# Binder Design Notes: A Nanobody Against a Winged Helix-Turn-Helix Regulator

The target is a winged helix-turn-helix transcriptional regulator from Sphingomonas sp.

Target sequence: MPLRNREFELLSHLAAHPGRFVSRSRLLADIWGLAFDPGTNVVAVHISNLRAKLDRPFAYSMIEGAKGLGYRLNAV

Starting nanobody, numbered sequentially: QVQLQESGGGLVQAGGSLRLSCVASGRTFSNTLDVWFRQAPGKERKFVAAIFGSSTYYAESVKGRFTISRDNAKNTVHLQMNSLKPEDTAVYYCHSYDFYSRRGYWGKGTQVTVSS

Predicted structure:
Amino acid sequence: MPLRNREFELLSHLAAHPGRFVSRSRLLADIWGLAFDPGTNVVAVHISNLRAKLDRPFAYSMIEGAKGLGYRLNAV
Amino acid sequence: QVQLQESGGGLVQAGGSLRLSCVASGRTFSNTLDVWFRQAPGKERKFVAAIFGSSTYYAESVKGRFTISRDNAKNTVHLQMNSLKPEDTAVYYCHSYDFYSRRGYWGKGTQVTVSS
Repeated sequence: MPLRNREFELLSHLAAHPGRFVSRSRLLADIWGLAFDPGTNVVAVHISNLRAKLDRPFAYSMIEGAKGLGYRLNAV
Repeated sequence: QVQLQESGGGLVQAGGSLRLSCVASGRTFSNTLDVWFRQAPGKERKFVAAIFGSSTYYAESVKGRFTISRDNAKNTVHLQMNSLKPEDTAVYYCHSYDFYSRRGYWGKGTQVTVSS
């Protein structure tokens, strides 16, 4: 399942610090170049798409979200 | 112990080319997300290119000039950098996330300096 450019960027960003939450505002700034929250669900939509594409190659969803903390790639 | 070692950095004139290598020891590049990041002086570390399986992705600023590849037989990820510009000057880091062990590993970095 090929990933879109933004989905690859998102995955790579989370994988740089496995187990650590990356805030929504950090993701907006680092990936979309937005200094302020535009009030859209663009991060959540891309996370949802990424989760759907990861299930086959890895058998499990590897991305967690936590309200107020953002998203992380699971780590041991 | 897994270790990553970058090589191939150096000083090059604008318009030139460099080929970076990242060699892993202690595991293979099977089921990994492998990423090149770069960090210019005084700036945050920025995404450059990634490879997972046969899929590749590039930051817009390097698309068409840089090519990421993986040689599984040599446990090596490469970054071919063509048409280099002074703004490509940075320390380049490889990072590998292993989906089985759920661990990420960083190399020490290699300096790339592009003179005008």

Every structure and every outcome below was computed by a structure prediction model; none was measured in an assay.

## Step 1: Y57N

The first substitution, Y57N, swapped a large aromatic residue in the binder's CDR2 for a small polar one. The interaction made by the Y57N variant was predicted to gain strength over the starting design, by a plain margin. The starting design had no reliable modelled pose, so what Y57 did at the interface is unknown. In the new model, the side chain of N57 hydrogen-bonded to the backbone of the target's N5 and lay against N5 and F8. A compact amide can pair with exposed backbone, which may be why it suited this spot. Y57N was carried forward.

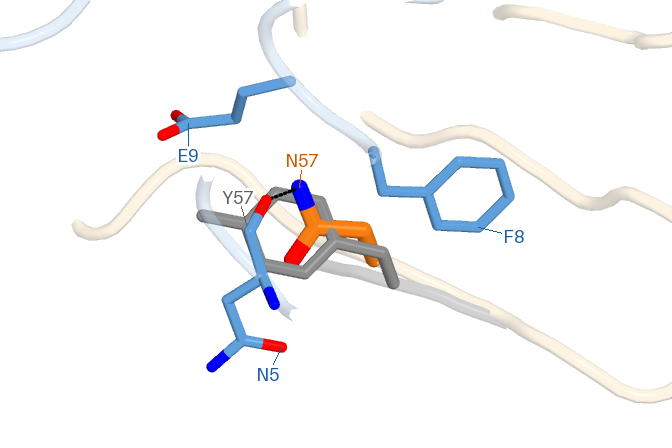
Close-up of Y57N, with the old side chain in gray, the new one in orange and target residues N5, F8 and E9 in blue. In every panel, a dashed line is a polar contact in that particular model; the text goes by what most predictions agree on, which may be fewer bonds.

## Step 2: A50Y + Y100L

This step joined a CDR2 substitution, A50Y, with a CDR3 substitution, Y100L. Due to A50Y + Y100L, the interaction was predicted to be badly undermined, and the best design so far stayed as it was. In that design, the binder's A50 sat against F8, a helix residue of the target, while Y100 only grazed F58. The variant gave no trustworthy pose, so its contacts can't be read. Tyrosine is far bulkier than alanine and may have crowded the surface near F8, but the pair doesn't show which substitution did the harm.

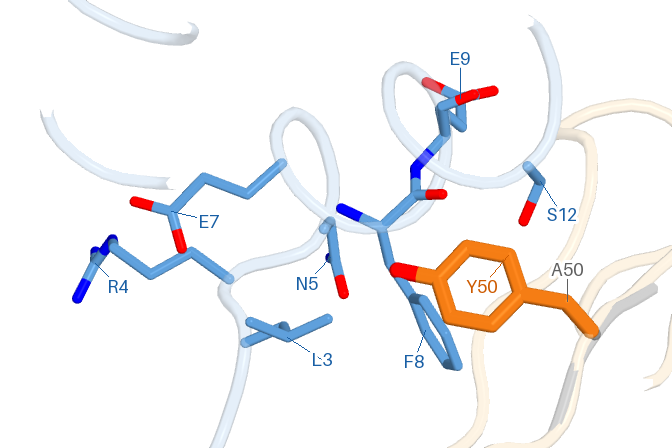
Close-up of A50Y, the variant laid onto the earlier design's pose, with target residues L3, R4, N5, E7, F8, E9 and S12.

## Step 3: Y97F + R102S

Both substitutions fell in CDR3. Taken on its own, the pair Y97F + R102S appeared to disfavor binding in the predictions, and it was not kept. In the best design so far, Y97 lay against the target's A15, P18 and L73, and its side chain hydrogen-bonded to the backbone of N74. R102 covered A75 and V76 at the target's C-terminal end and shared a backbone-to-backbone hydrogen bond with V76. No dependable pose emerged for the variant. Phenylalanine lacks tyrosine's hydroxyl and serine is much shorter than arginine, so either change could have cost contacts.

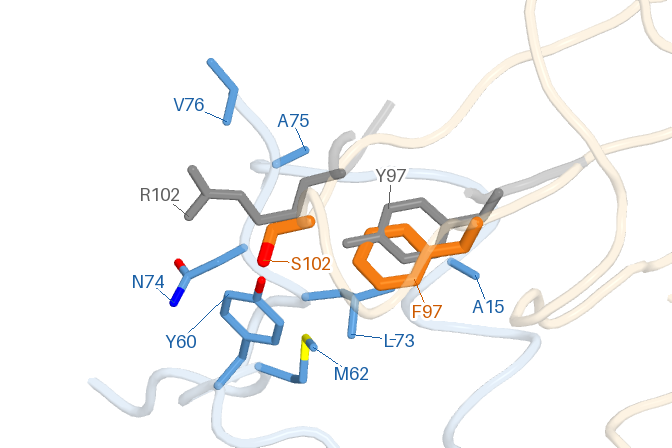
Close-up of Y97F + R102S, with target residues A15, Y60, M62, L73, N74, A75 and V76.

## Step 4: I51L + R103V

Here a CDR2 substitution, I51L, was paired with R103V in CDR3. Basically, I51L + R103V pushed predicted binding sharply downward, so the best design so far was retained. The old contacts were slim: I51 made only a light touch on the target's F8, and R103 only a light touch on V76. The variant's own contacts could not be modelled with confidence. Such minor contacts don't explain so large a predicted loss, and the two effects can't be separated.

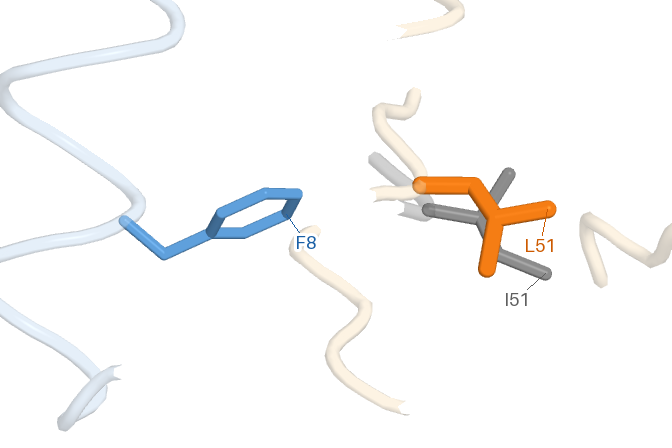
Close-up of I51L, with target residue F8.

## Step 5: R102H

This step changed R102 alone, to histidine. Variant R102H was annotated as affinity-lowering, a plain predicted loss, and was set aside. The arginine it replaced rested on the target's A75 and V76, with its backbone hydrogen-bonded to that of V76. The histidine had no settled pose. Its side chain is shorter than arginine's, so it probably covered less of the target's C-terminal end. Because nothing else changed, this predicted loss belongs to position 102.

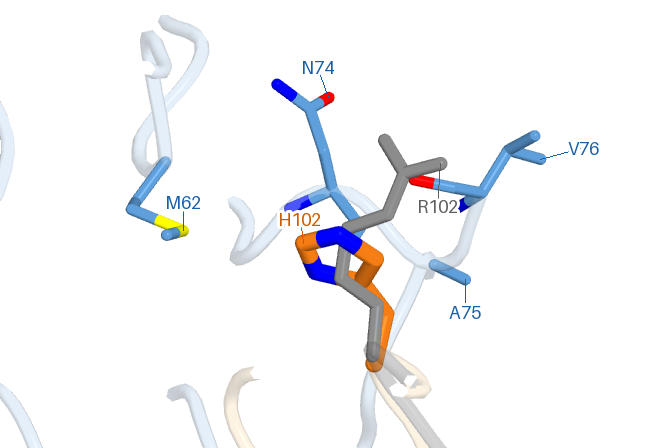
Close-up of R102H, with target residues M62, N74, A75 and V76.

## Step 6: S55L + R102S

S55L, in CDR2, was tried together with R102S, in CDR3. The interaction made by the S55L + R102S variant was predicted to lose a great deal of strength against the best design so far, which remained in place. S55 had been nestled against the target's F8, and R102 against A75 and V76. Neither new residue could be placed reliably. Leucine is greasy enough for F8 but larger than serine, so a poor fit is possible; the shortened residue at 102 may equally have contributed.

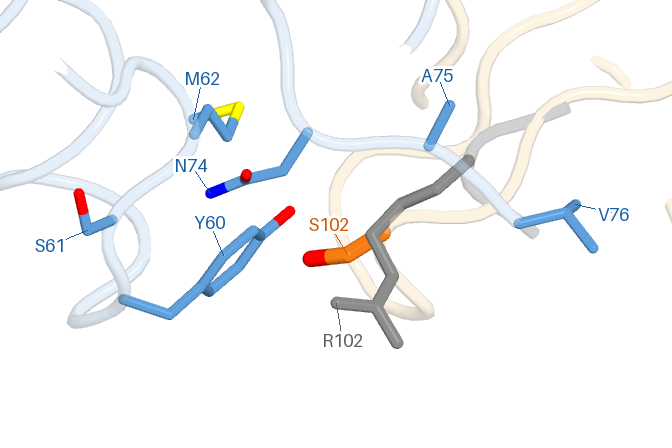
Close-up of R102S, with target residues Y60, S61, M62, N74, A75 and V76.

## Step 7: R102T + G104V

Both substitutions were again in CDR3. Due to R102T + G104V, the interaction was predicted to be heavily undermined, and neither substitution was carried forward. R102 had contacted the target's A75 and V76, while G104 just brushed P18. The model offered no firm pose for the variant. Threonine is too short to replace arginine's reach, and valine adds bulk where glycine had none. Either could plausibly have hurt, and the pair doesn't tell them apart.

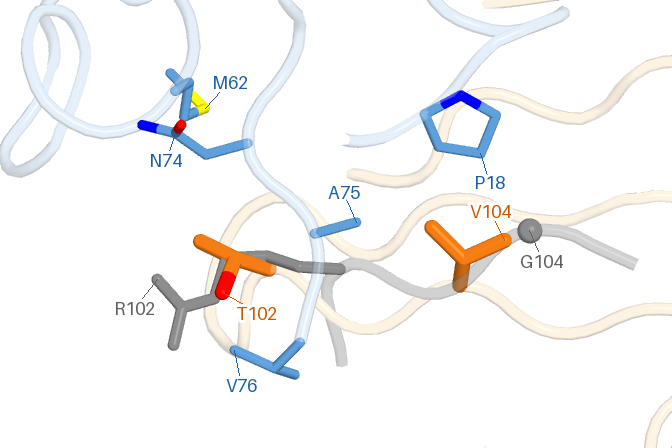
Close-up of R102T + G104V, with target residues P18, M62, N74, A75 and V76.

## Step 8: A50Y + F52V

A50Y returned, this time with a second CDR2 substitution, F52V. Taken on its own, the pair A50Y + F52V appeared to disfavor binding, a plain predicted loss that left the best design so far unchanged. A50 had lain against the target's F8, and F52 against both F8 and F58. The new contacts were too uncertain to describe. Valine offers less surface than phenylalanine and no aromatic ring, which may have weakened the grip on these two target phenylalanines, though A50Y is confounded with it.

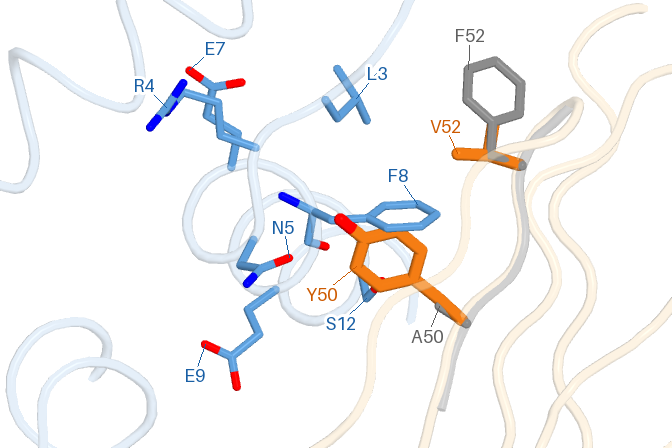
Close-up of A50Y + F52V, the variant laid onto the earlier design's pose, with target residues L3, R4, N5, E7, F8, E9 and S12.

## Step 9: L33K

One substitution was made, in CDR1: L33K. Basically, L33K pushed predicted binding sharply downward, and it was dropped. L33 had packed against F8 and L11, two greasy residues on a target helix. The lysine had no confident placement. A positive charge is costly to bury among hydrophobic side chains, which is the likely reason for the loss. As a single change, it ties the predicted effect to position 33.

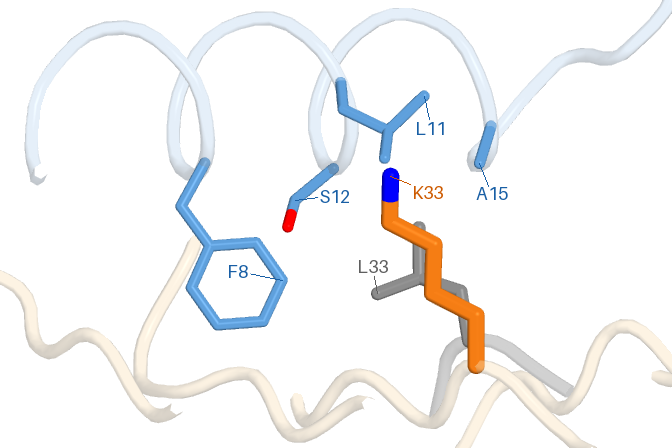
Close-up of L33K, the variant laid onto the earlier design's pose, with target residues F8, L11, S12 and A15.

## Step 10: L33M + S55T

Two gentler substitutions were combined, L33M in CDR1 and S55T in CDR2. Variant L33M + S55T was annotated as affinity-lowering, again a plain predicted loss, so the best design so far was kept. L33 had contacted the target's F8 and L11, and S55 had contacted F8. The variant's pose was not reliable enough to show what replaced those contacts. Methionine is still hydrophobic and threonine still polar, so character alone doesn't explain the result; small differences in shape may matter near F8.

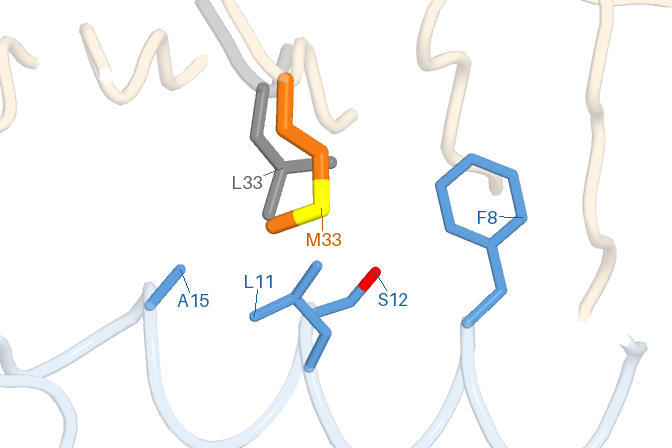
Close-up of L33M, with target residues F8, L11, S12 and A15.

## Step 11: S101D + G104L

This CDR3 pair was S101D and G104L. The interaction made by the S101D + G104L variant was predicted to lose much strength against the best design so far, and the pair was discarded. Beforehand, S101 and G104 made only marginal contact with the target's V76 and P18, respectively. No clear pose was available afterward. The substitutions added a negative charge at 101 and a bulky side chain at 104. Crowding at 104 is a reasonable suspicion, but the charge could also be responsible.

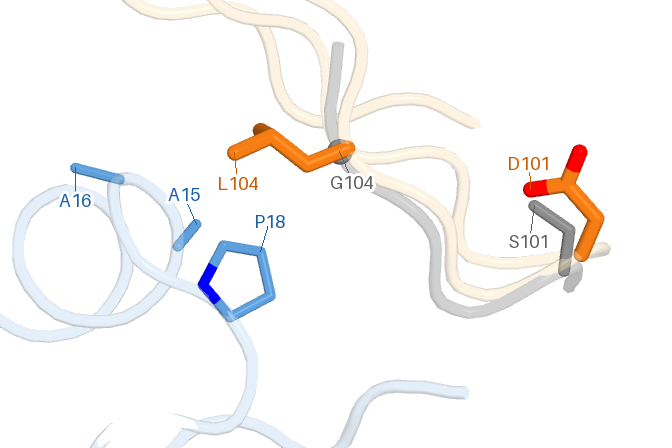
Close-up of S101D + G104L, the variant laid onto the earlier design's pose, with target residues A15, A16 and P18.

## Step 12: L33Y + Y97N

L33Y in CDR1 was joined with Y97N in CDR3. Due to L33Y + Y97N, the interaction was predicted to be severely undermined, and the best design so far stood. L33 had held the target's F8 and L11; Y97 had covered A15, P18 and L73 while hydrogen-bonding to the backbone of N74. The replacements could not be placed with confidence. Asparagine is small and polar, a weak substitute for an aromatic ring over proline and leucine, though L33Y may share the blame.

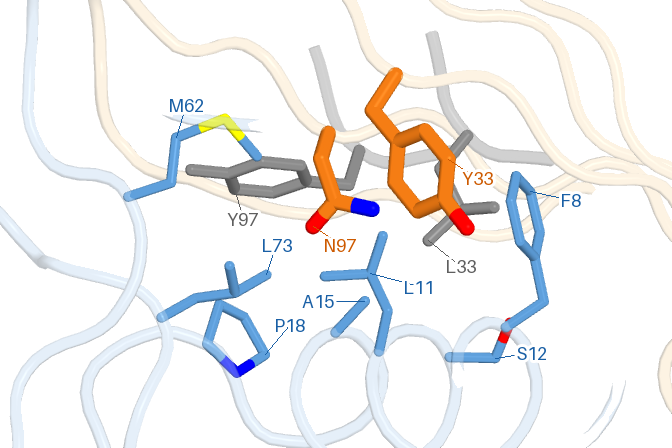
Close-up of L33Y + Y97N, with target residues F8, L11, S12, A15, P18, M62 and L73.

## Step 13: Y97W + G104S

Two CDR3 substitutions were made, Y97W and G104S. Taken on its own, the pair Y97W + G104S appeared to favor binding strongly in the predictions, and both were carried forward. Y97 had contacted A15, P18 and L73 and hydrogen-bonded to the backbone of N74. W97 instead spread over the target's P18, M62, L73, N74 and A75. At 104, a faint contact with P18 gave way to a faint one with A75. The whole pose shifted: F37 gained P18, while a salt bridge from the binder's E44 to the target's R26 was lost. Tryptophan's larger aromatic surface probably helped, but the pair leaves the credit shared.

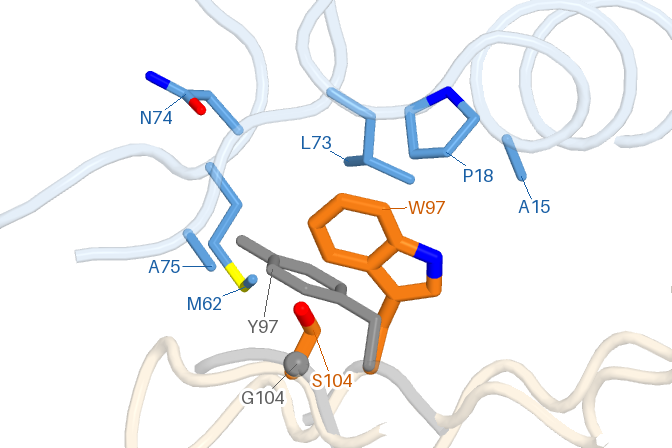
Close-up of Y97W + G104S, the old binder laid onto the new pose, with target residues A15, P18, M62, L73, N74 and A75.

## Step 14: L33I + F99M

L33I in CDR1 was paired with F99M in CDR3. Basically, L33I + F99M pushed predicted binding downward by a plain margin, and the best design so far, now holding Y57N, Y97W and G104S, was unchanged. L33 had touched the target's F8 and L11, but I33 kept only L11. F99 had covered L54, M62 and L73; M99 kept the first two, lost L73 and gained F58. The binder's N31 also gained F58. The lost contacts with F8 and L73 may have outweighed those gains.

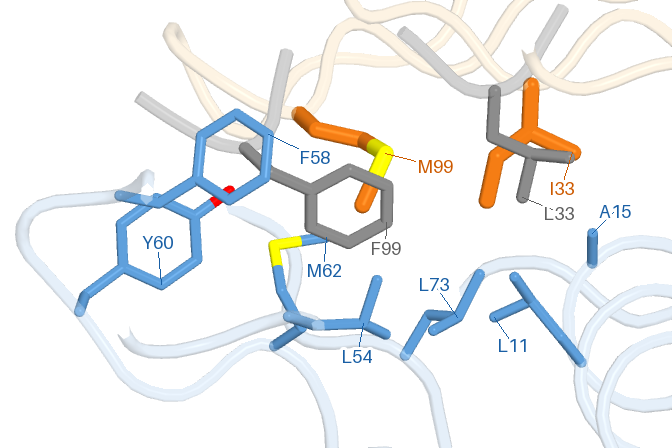
Close-up of L33I + F99M, with target residues L11, A15, L54, F58, Y60, M62 and L73.

## Step 15: N31D + D98I

N31D, in CDR1, was combined with D98I, in CDR3. Variant N31D + D98I was annotated as affinity-enhancing, a plain predicted gain, and both substitutions were carried forward. N31 had made no steady contact with the target, and D31 only skimmed M1. Position 98 brushed M62 both before and after. Isoleucine is a more natural neighbor for methionine than a charged aspartate, which may have helped, but contacts this slight don't fully explain the gain or divide it between the two.

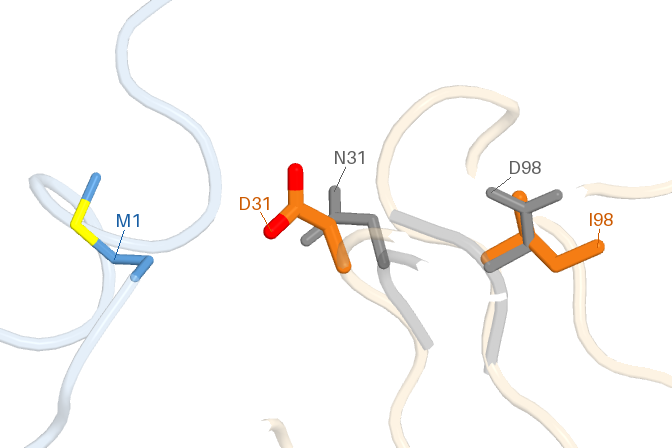
Close-up of N31D, with target residue M1.

## Step 16: F52L + R103Y

F52L in CDR2 was tried with R103Y in CDR3. The interaction made by the F52L + R103Y variant was predicted to keep about the same strength as the best design so far, so the substitutions were not adopted. F52 had packed on the target's L3, F8 and L54; L52 held L3 and F8 but lost L54. R103 had grazed M62 and A75, whereas Y103 settled on V76. Elsewhere, Y100 traded F58 for R56. Leucine's smaller surface may have cost a contact that the new tyrosine offset.

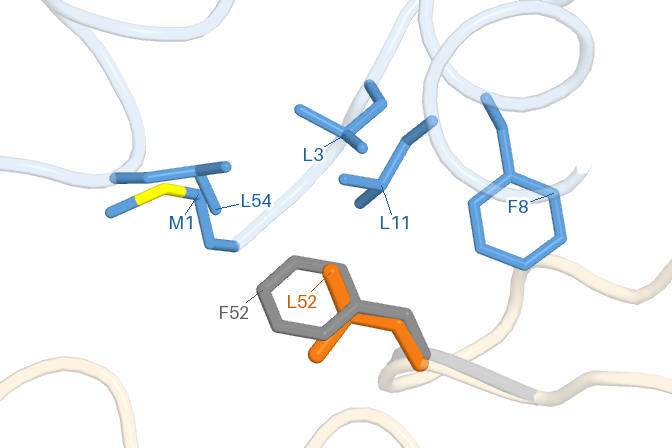
Close-up of F52L, with target residues M1, L3, F8, L11 and L54.

## The Overall Best Design

The overall best was the design from Step 15, carrying Y57N, Y97W, G104S, N31D and D98I. It was predicted to bind far better than the start, and its modelled interface was moderately confident.

Final nanobody: QVQLQESGGGLVQAGGSLRLSCVASGRTFSDTLDVWFRQAPGKERKFVAAIFGSSTNYAESVKGRFTISRDNAKNTVHLQMNSLKPEDTAVYYCHSWIFYSRRSYWGKGTQVTVSS

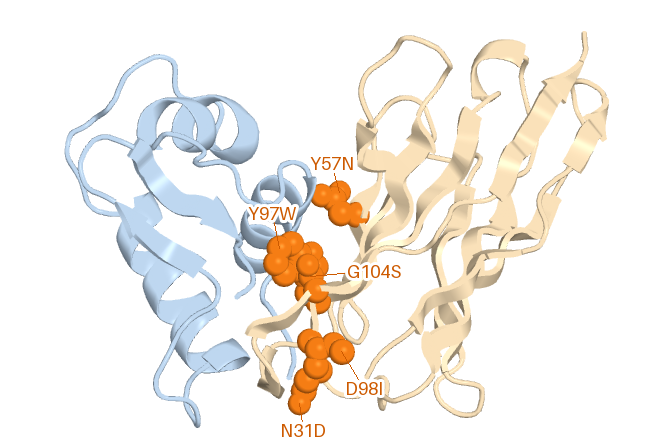
The whole final complex, with the target in pale blue, the binder in pale orange and the side chains that differ from the start shown as orange spheres.

## What This Target Wants from a Binder

The predictions favor a largely hydrophobic interface. At 97, they favor a broad aromatic: tryptophan came with the largest gain, alongside G104S, while phenylalanine and asparagine appeared in losing pairs. F99 should stay aromatic over L54 and M62, though its one replacement was also tested in a pair.

At 33, leucine is favored against F8 and L11. Lysine alone was predicted to be very harmful, and methionine, tyrosine and isoleucine never appeared in a winning pair. At 52, a large hydrophobic residue seems best; phenylalanine reaches L3, F8 and L54, and leucine may be tolerated.

Arginine is favored at 102, beside Y60, M62 and V76. Histidine alone lowered predicted binding, and serine and threonine appeared only in losing pairs. At 57, small, polar asparagine is favored, with a modelled hydrogen bond to S12 in the final design.

More tentatively, the predictions favor small residues at 50, 55 and 104, since bulkier ones there came only with losses. Above all, avoid placing charge against the F8 and L11 patch, or trimming the side chains that cover P18 and the target's C-terminal end.